Researcher: The target is a PDC sensor domain-containing protein from Bacillaceae.

Target sequence: MVATPLKRAILEEQINQRLRSIAVVTAAIIPAEEVISLQKNMNRQTSYSQKLKQKLTMIQEKEGVIEWVFIFIMTEDGRLIHLVADKGFVIEPGEEYMGPPEMVNVAYQAFNGKASVTPIYEDRYGEWKTSFAPIIDDDGNIVAIVGCDYSKAYFNSEMQRLRKQLNIHV

Starting binder: MTEEEKEEKEDEKDDEIFFGKGNLEKAVKKVIKFVLKQGLTNLEEVLSVAAIFSRRFKRKFKKKYLSL

Structure prediction before any mutation:
């Protein structure tokens, strides 16, 4: 049984809503002051780096289907910079993320205050669907964004599962 | 120790890592405010995500959210 284009879009939005919600809740619990302090010293071995890494790692491990959970900051000229990630995602703090427009433009929505989800895209790390959500300080300033990855493989598997559920209940 | 007591103890440990000791209620209020600001209105989905943190967080989140 093959879902119509409209039914595919509806099922994809169900997957998107879950992934977006994970990023939103994660971003809300991350103290902005820890992010700000880490930006001033992007060293993996600071106490703030280790505390944030522990939180991101626990989220990744508890969700299980999220491949990576990470935090980006943005430069004034719009470059995305790796700040910290769960222990399974090896990044260099301060390294620029280089990725396709369909991902980067979606990340910019979170830096403008709106949690967002990408289509499936490819970068040097693999093939992903990513959600982003802003980390906001007490004054309402966006200081960074959380990102959460579903692999393309997980996305395809989940789409297939949802299609089967739709066919059974129809 | 029963399986239920092990799970409650793990939830309390997780709460301390995520929110800090004694801060669960404050964290629930902060997350609800943020979730609503982001326009997330599907309660079942938000509760399922809240459970990632702990069952205690999910329970308190649900109770507070429904009281709005």
């Amino acid at each position: 049984m093959v879902a119509t284009p409209l039914k595919r879009a509806i099922l994809e939005e169900q997957i998107n809503q879950r992934l977006r919600s994970i990023a939103v809740v994660t971003a809300a619990i991350i103290p902005a002051e820890e992010v700000i302090s880490l930006q001033k010293n992007m060293n993996r071995q600071t106490s703030y780096s280790q505390k944030l890494k522990q939180k991101l790692t626990m989220i990744q491990e508890k969700e299980g289907v999220i491949e990576w959970v990470f935090i980006f900051i943005m430069t004034e000229d719009g470059r995305l910079i790796h700040l910290v990630a769960d222990k399974g995602f090896v990044i260099e703090p301060g390294e620029e993320y280089m990725g396709p427009p369909e991902m980067v433009n979606v990340a910019y929505q979170a830096f403008n205050g709106k949690a967002s989800v990408t289509p499936i895209y490819e970068d040097r790390y693999g093939e992903w669907k990513t959600s982003f959500a802003p980390i906001i300080d007490d004054d309402g300033n966006i200081v960074a964004i959380v990102g959460c990855d579903y692999s393309k493989a997980y996305f395809n598997s989940e789409m297939q599962r949802l299609r089967k559920q739709l066919n059974i209940h129809v | 120790m029963t399986e239920e007591e092990k799970e409650e103890k793990e939830d309390e440990k997780d709460d301390e890592i995520f929110f800090g000791k004694g801060n669960l209620e404050k964290a629930v209020k902060k997350v609800i405010k943020f979730v609503l600001k982001q326009g997330l209105t599907n309660l079942e989905e938000v509760l399922s995500v809240a459970a990632i943190f702990s069952r205690r967080f999910k329970r308190k989140f649900k109770k507070k959210y429904l009281s709005l």

Modeller: Every structure and every effect here comes from computer prediction, with nothing measured in the lab.

Researcher: What does Ile17Phe do in the binder's first helix?

Modeller: It is predicted to stabilize the complex greatly, and this design becomes the running best. Isoleucine rests against target Gln54 and Met58, while phenylalanine keeps both and also reaches Lys55. The broad ring probably covers more of the nonpolar parts of these long side chains.

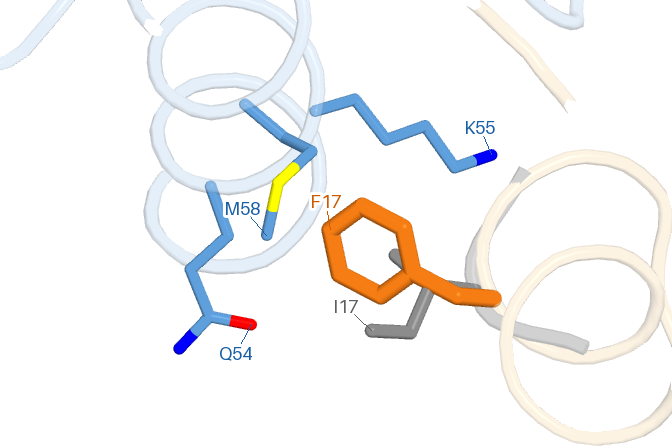
Ile17Phe beside target Gln54, Lys55 and Met58, with the old side chain gray, the new one orange and the target's residues blue. Here and below, any dashes link polar atoms that lie close in one sampled model; the text follows the consensus of the predictions, so the two can differ.

Researcher: With Phe17 in place, what about Phe34Tyr in helix 2 and Phe57Tyr in helix 4?

Modeller: The pair is predicted to be very harmful. Tyr34 keeps the packing against target Val24, Ala28, Pro134 and Ile136, adding Ala27 and a hydrogen bond to Pro134's backbone. Tyr57, like Phe57, only grazes the target. Binder Lys30 and Ile52 lose hydrogen bonds, but neither edit can be singled out.

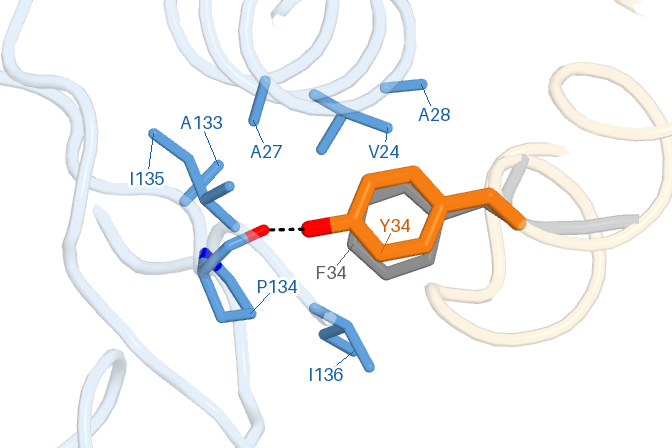
Phe34Tyr among target Val24, Ala27, Ala28, Pro134 and Ile136.

Researcher: And Val31Tyr in helix 2 with Glu45Tyr in helix 3?

Modeller: Together they are predicted to destabilize the complex severely. Position 31 keeps target Val25 but loses Ala28. Tyr45 hydrogen-bonds to target Gln17, Arg18 and Ser21, but gives up glutamate's salt bridge with Arg18. Losing that charge pair may matter, as may the bulk at 31.

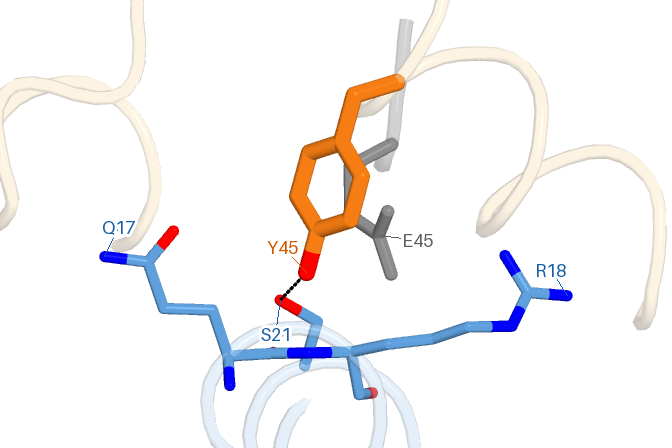
Glu45Tyr near target Gln17, Arg18 and Ser21.

Researcher: What happens with Phe18Tyr in helix 1?

Modeller: A large destabilization is predicted. Phenylalanine lies against target Ile29, Met58 and Ile59, whereas tyrosine leaves Ile59 and hydrogen-bonds to Lys62. Binder Gln38 and Leu40 also lose some packing. I infer that this greasy patch accommodates a polar hydroxyl poorly.

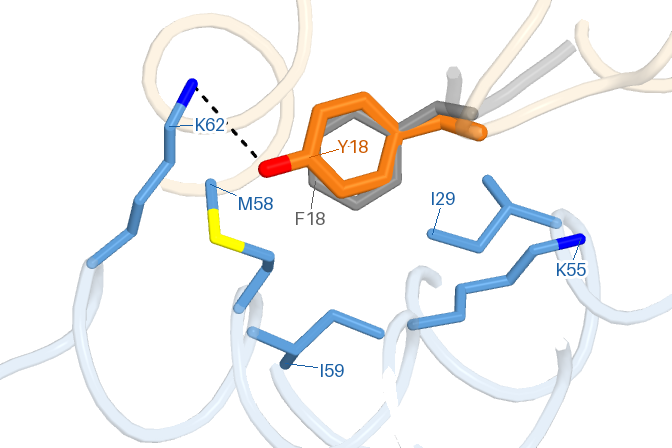
Phe18Tyr with target Ile29, Met58, Ile59 and Lys62.

Researcher: How does Ala50Leu in helix 3 fare?

Modeller: It is predicted to be strongly harmful. Alanine has no lasting target contact, and leucine reaches target Val25. However, binder Lys30, Gln38 and Leu40 lose their contacts with target Ala28, Val24 and Ser21, respectively. The extra bulk may shift how the helices sit.

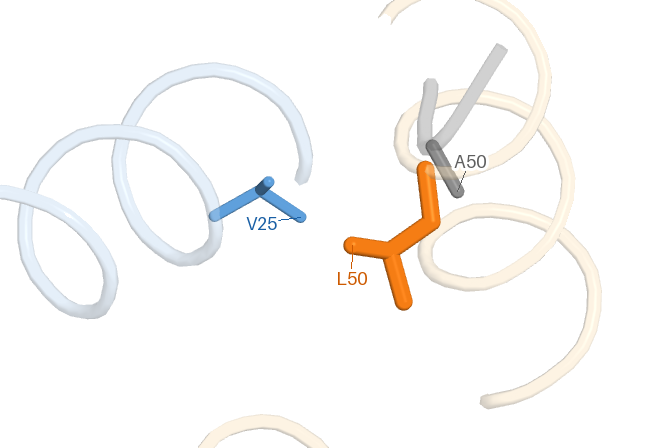
Ala50Leu next to target Val25.

Researcher: What about Leu40Met, in the loop between helices 2 and 3?

Modeller: The prediction is a much less stable complex. Both side chains touch target Ser21 and Val24, so the contacts don't explain it. Leucine's branched, less flexible shape may simply fit better.

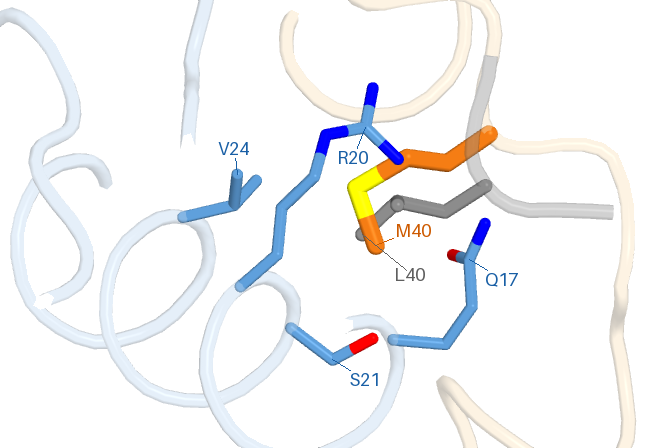
Leu40Met near target Arg20, Ser21 and Val24.

Researcher: Suppose Phe34Tyr comes with Gln38Ser, both in helix 2.

Modeller: That combination is predicted to be very harmful. Tyr34 stays on target Val24, Ala28 and Ile136 but loses Pro134. Gln38 packs against target Val24 and hydrogen-bonds to Arg20 and the backbone of Gly113 and Ala115, while serine holds none of these. It is probably too short, though Tyr34 may share the blame.

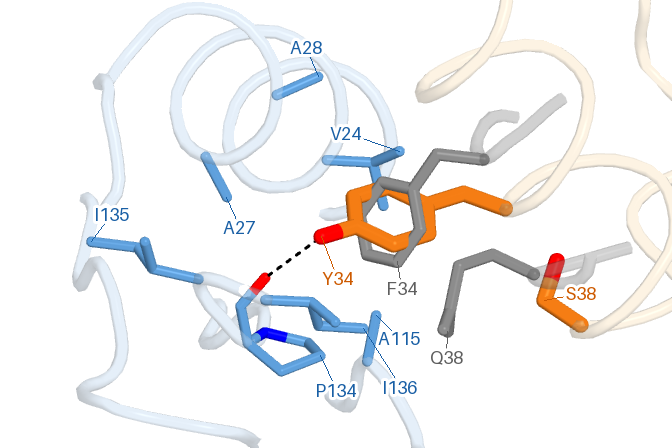
Phe34Tyr and Gln38Ser with target Val24, Ala28, Ala115, Pro134 and Ile136.

Researcher: What do Val35Glu in helix 2 and Ser48Tyr in helix 3 do?

Modeller: They are predicted to destabilize the complex substantially. Val35 only brushes target Val24 and Val25, while glutamate forms a salt bridge with Arg20. Tyr48 replaces serine's hydrogen bond to target Arg18 with packing. Binder Lys30, Val31 and Phe34 all lose contact with target Ala28, suggesting that helix 2 shifts.

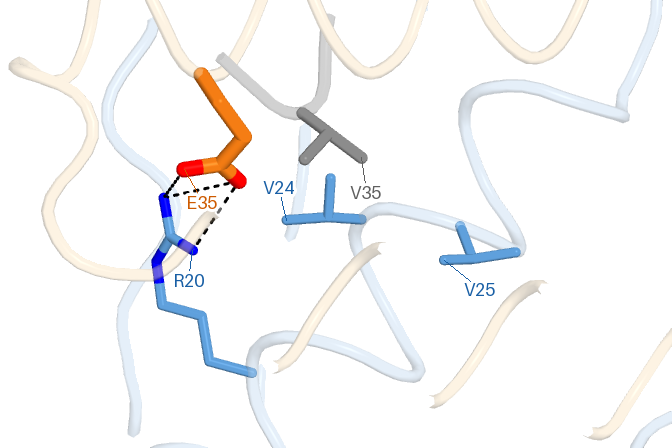
Val35Glu beside target Arg20, Val24 and Val25.

Researcher: And Gln38Asp with Phe53Thr, which is in helix 3?

Modeller: Considerable harm is predicted. Aspartate, short like serine, loses Gln38's hydrogen bonds and packing. Phe53 covers target Val25, Ile29 and Ile59, whereas threonine hardly meets the target. Either loss could account for the result.

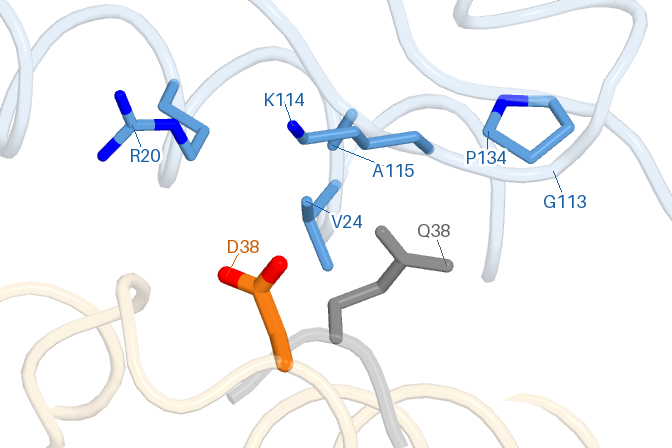
Gln38Asp near target Arg20, Val24, Gly113 and Ala115.

Researcher: What is the effect of Val49His in helix 3?

Modeller: It is predicted to be harmful, though less so than the preceding design. Histidine keeps valine's contacts with target Ser21, Ile22 and Val25 and adds a hydrogen bond to Glu63. Both it and binder Ser48 lose hold of target Arg18. A compact nonpolar side chain seems to suit this spot better.

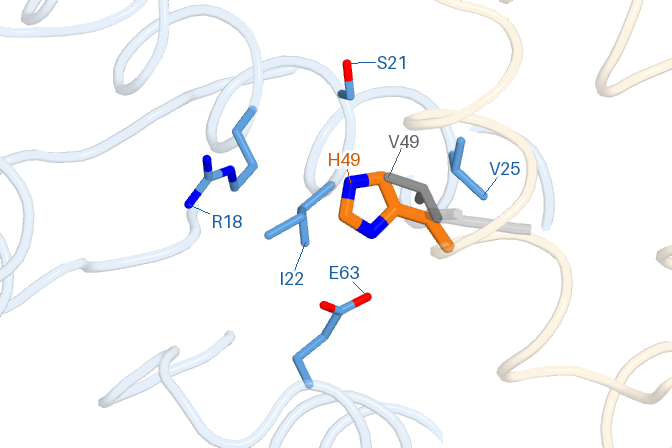
Val49His among target Arg18, Ser21, Ile22, Val25 and Glu63.

Researcher: How about Val49Thr together with Phe19Tyr in helix 1?

Modeller: This design is predicted to destabilize the complex sharply. Tyr19 touches target Ile29 just as phenylalanine does. Thr49 loses target Arg18 and puts a hydroxyl beside nonpolar Ile22 and Val25, while helix 2 loses contacts with Ala28. Added polarity is a plausible cost at either position.

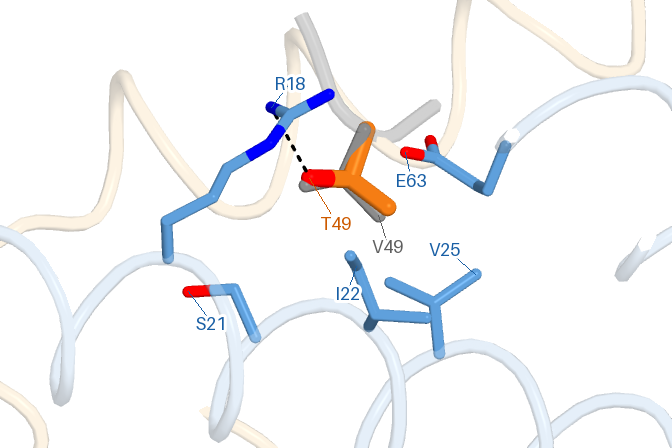
Val49Thr with target Arg18, Ser21, Ile22 and Val25.

Researcher: Back in helix 1, what does Phe18His do?

Modeller: It is predicted to be highly harmful. Histidine retains target Met58 but loses Ile29 and Ile59, and the contacts of helix 2 rearrange. As with tyrosine, a more polar ring appears ill suited to these hydrophobic neighbors.

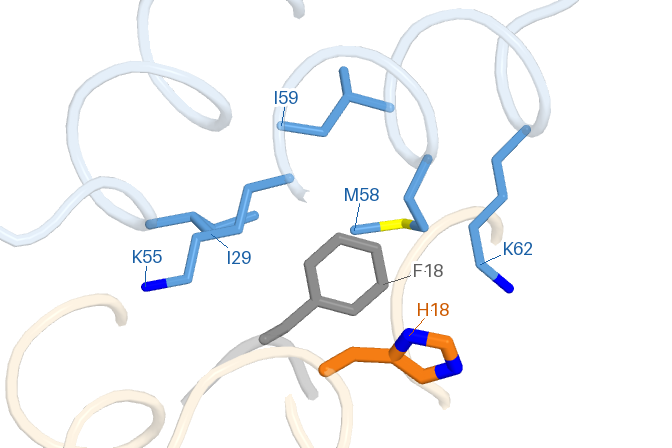
Phe18His near target Ile29, Met58 and Ile59.

Researcher: What about Asp14Ser in helix 1 with Ala27Tyr in helix 2?

Modeller: The pair is predicted to stabilize the complex, and both edits join the running best. Ser14 gives up aspartate's salt bridge with target Lys62. Ala27 has no stable contact, but tyrosine reaches target Ile29, and binder Phe18 gains packing and a backbone hydrogen bond with target Lys55. Covering more nonpolar surface may help, though the edits' shares can't be separated.

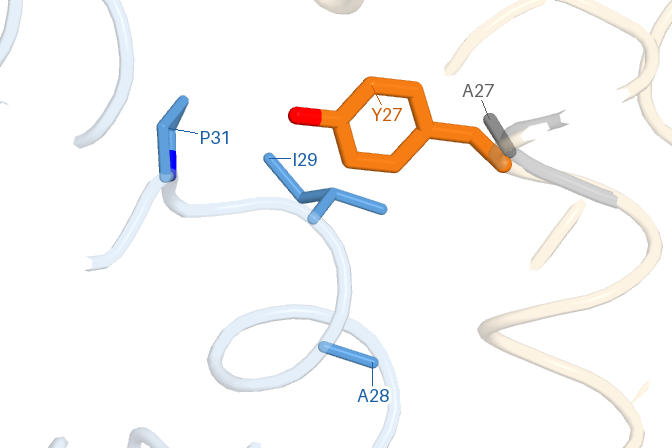
Ala27Tyr beside target Ala28, Ile29 and Pro31.

Researcher: On that new running best, what do Phe17Val and Phe53Tyr do?

Modeller: They are predicted to be very harmful. Val17 loses the ring's contacts with target Gln54, Lys55 and Met58. Tyr53 keeps target Val25, Ile29 and Ile59, touches Lys62, and hydrogen-bonds to Thr26 and Glu63. Given the earlier effect of Ile17Phe alone, removing that ring is a likely contributor.

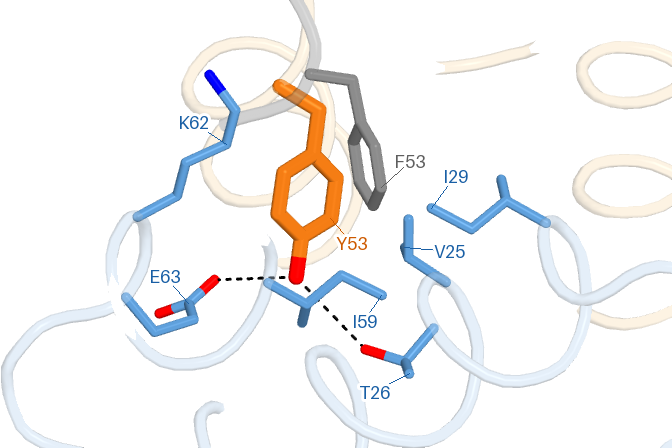
Phe53Tyr among target Val25, Thr26, Ile29, Ile59, Lys62 and Glu63.

Researcher: And Phe17Arg with Ile52Val in helix 3?

Modeller: Here the predicted destabilization is large. Arg17 only skims target Lys55, whose positive charge may repel it. Val52 still touches target Lys62 and Glu63 but lacks Ile52's backbone hydrogen bond to Lys62. Again the missing ring is a suspect, without being isolated.

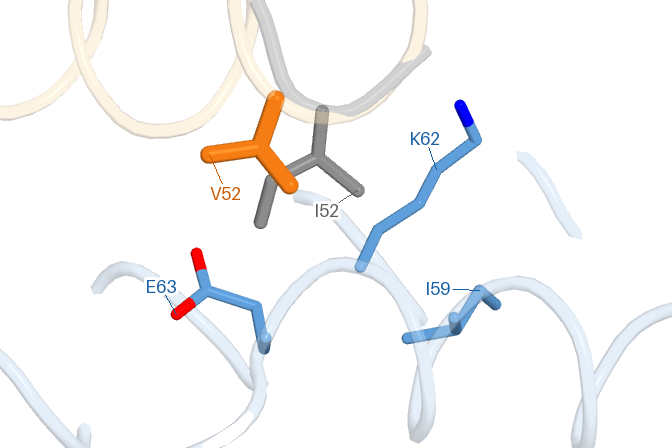
Ile52Val near target Ile59, Lys62 and Glu63.

Researcher: How does Phe18Tyr fare now that Ser14 and Tyr27 are present?

Modeller: Once more it is predicted to be strongly harmful. This time tyrosine keeps target Lys55, Met58 and Ile59 and adds Ile29, but binder Phe53 loses target Ile59. Its own contacts don't explain the result, though harm in both settings points to an unwelcome hydroxyl.

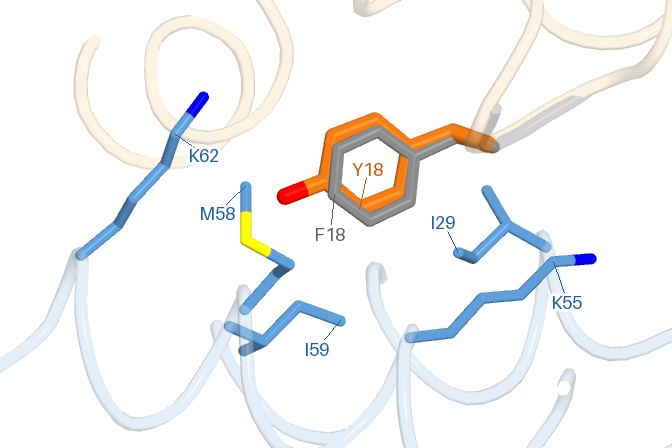
Phe18Tyr with target Ile29, Lys55, Met58 and Ile59.

Researcher: What if Phe18Ala is combined with Leu40Gly?

Modeller: The complex is predicted to be far less stable. Ala18 keeps the backbone hydrogen bond to target Lys55 but none of the packing on Lys55, Met58 and Ile59. Gly40 loses target Ser21 and Val24. Both edits strip away hydrophobic surface, and glycine may also loosen the loop.

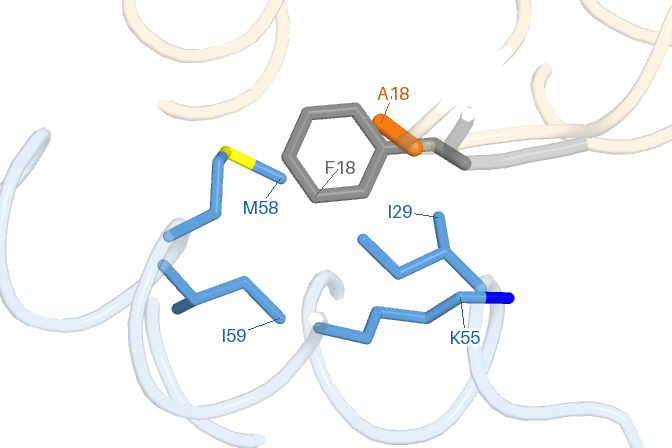
Phe18Ala beside target Lys55, Met58 and Ile59.

Researcher: What about Lys30Met in helix 2 with Val49Tyr?

Modeller: These edits are predicted to do substantial harm. Met30 touches target Ala28 but cannot make lysine's hydrogen bond to its backbone. Tyr49 keeps target Ile22 while losing Ser21 and Val25, and binder Ser48 loses its bond to target Arg18, as it does with His49. A ring may fit poorly here, though Met30 could contribute too.

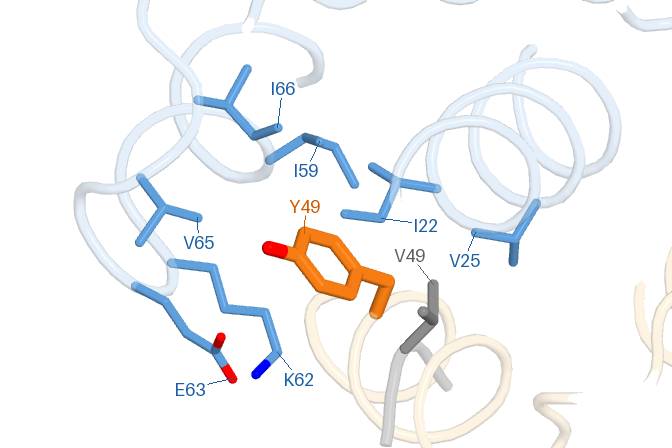
Val49Tyr near target Ile22, Val25 and Glu63.

Researcher: And Phe34Ala with Glu45Asp?

Modeller: They are predicted to be helpful, and both enter the running best. Ala34 gives up target Pro134 and Ile136 and only grazes Val24 and Ala28. Asp45 forms a salt bridge with target Arg18, which Glu45 merely packs against in the preceding running best. Binder Ile52 gains target Ile59, although it and Lys30 lose hydrogen bonds. The restored charge pair may help, or the smaller residue at 34 may let the binder settle differently, but neither edit is isolated.

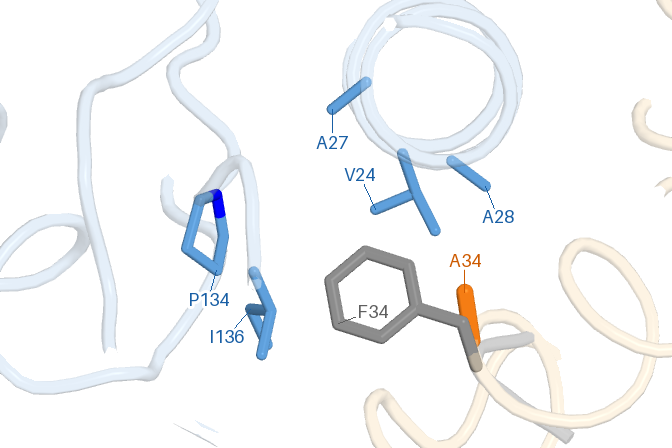
Phe34Ala with target Val24, Ala28, Pro134 and Ile136.

Researcher: Which design is best overall?

Modeller: This last one, carrying Asp14Ser, Ile17Phe, Ala27Tyr, Phe34Ala and Glu45Asp. It is predicted to form a much more stable complex than the starting binder, and its interface is modelled with confidence.

Final binder: MTEEEKEEKEDEKSDEFFFGKGNLEKYVKKVIKAVLKQGLTNLEDVLSVAAIFSRRFKRKFKKKYLSL

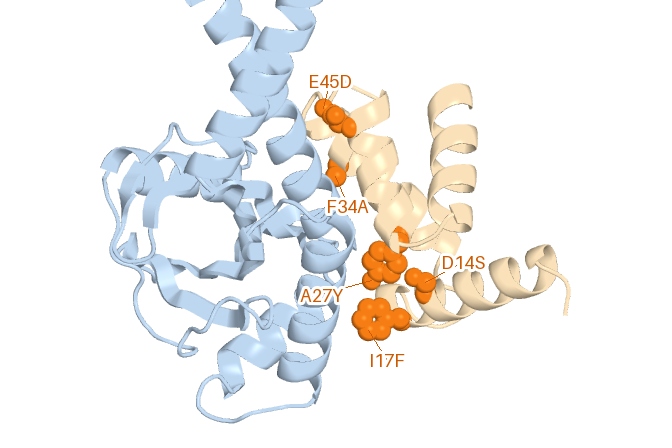
The whole final complex, with the target pale blue, the binder pale orange and the side chains that differ from the start as orange spheres.

Researcher: So what does this target want from a binder?

Modeller: The predictions favor hydrophobic cover for the target helices bearing Val25, Ile29, Met58 and Ile59. The clearest evidence is for phenylalanine at binder positions 17 and 18. Compact Val49, branched Leu40 and small Ala50 also outperform single replacements. Phe53, Phe19, Val31, Ile52 and Tyr27 complete the nonpolar face, though their support comes from paired edits.

Around that face, again on paired evidence, the predictions favor a glutamine at 38 that reaches the backbone of target Gly113 and Ala115, and an acidic residue at 45 with serine at 48 to meet target Arg18. The ring at 34 and the salt bridge from 14 appear dispensable.

They disfavor polar rings at 18 and 49, extra bulk at 50, methionine at 40, and probably shorter side chains at 17, 38 and 53. A new hydrogen bond or salt bridge is no guarantee of a better design here, especially when it comes at the expense of existing packing.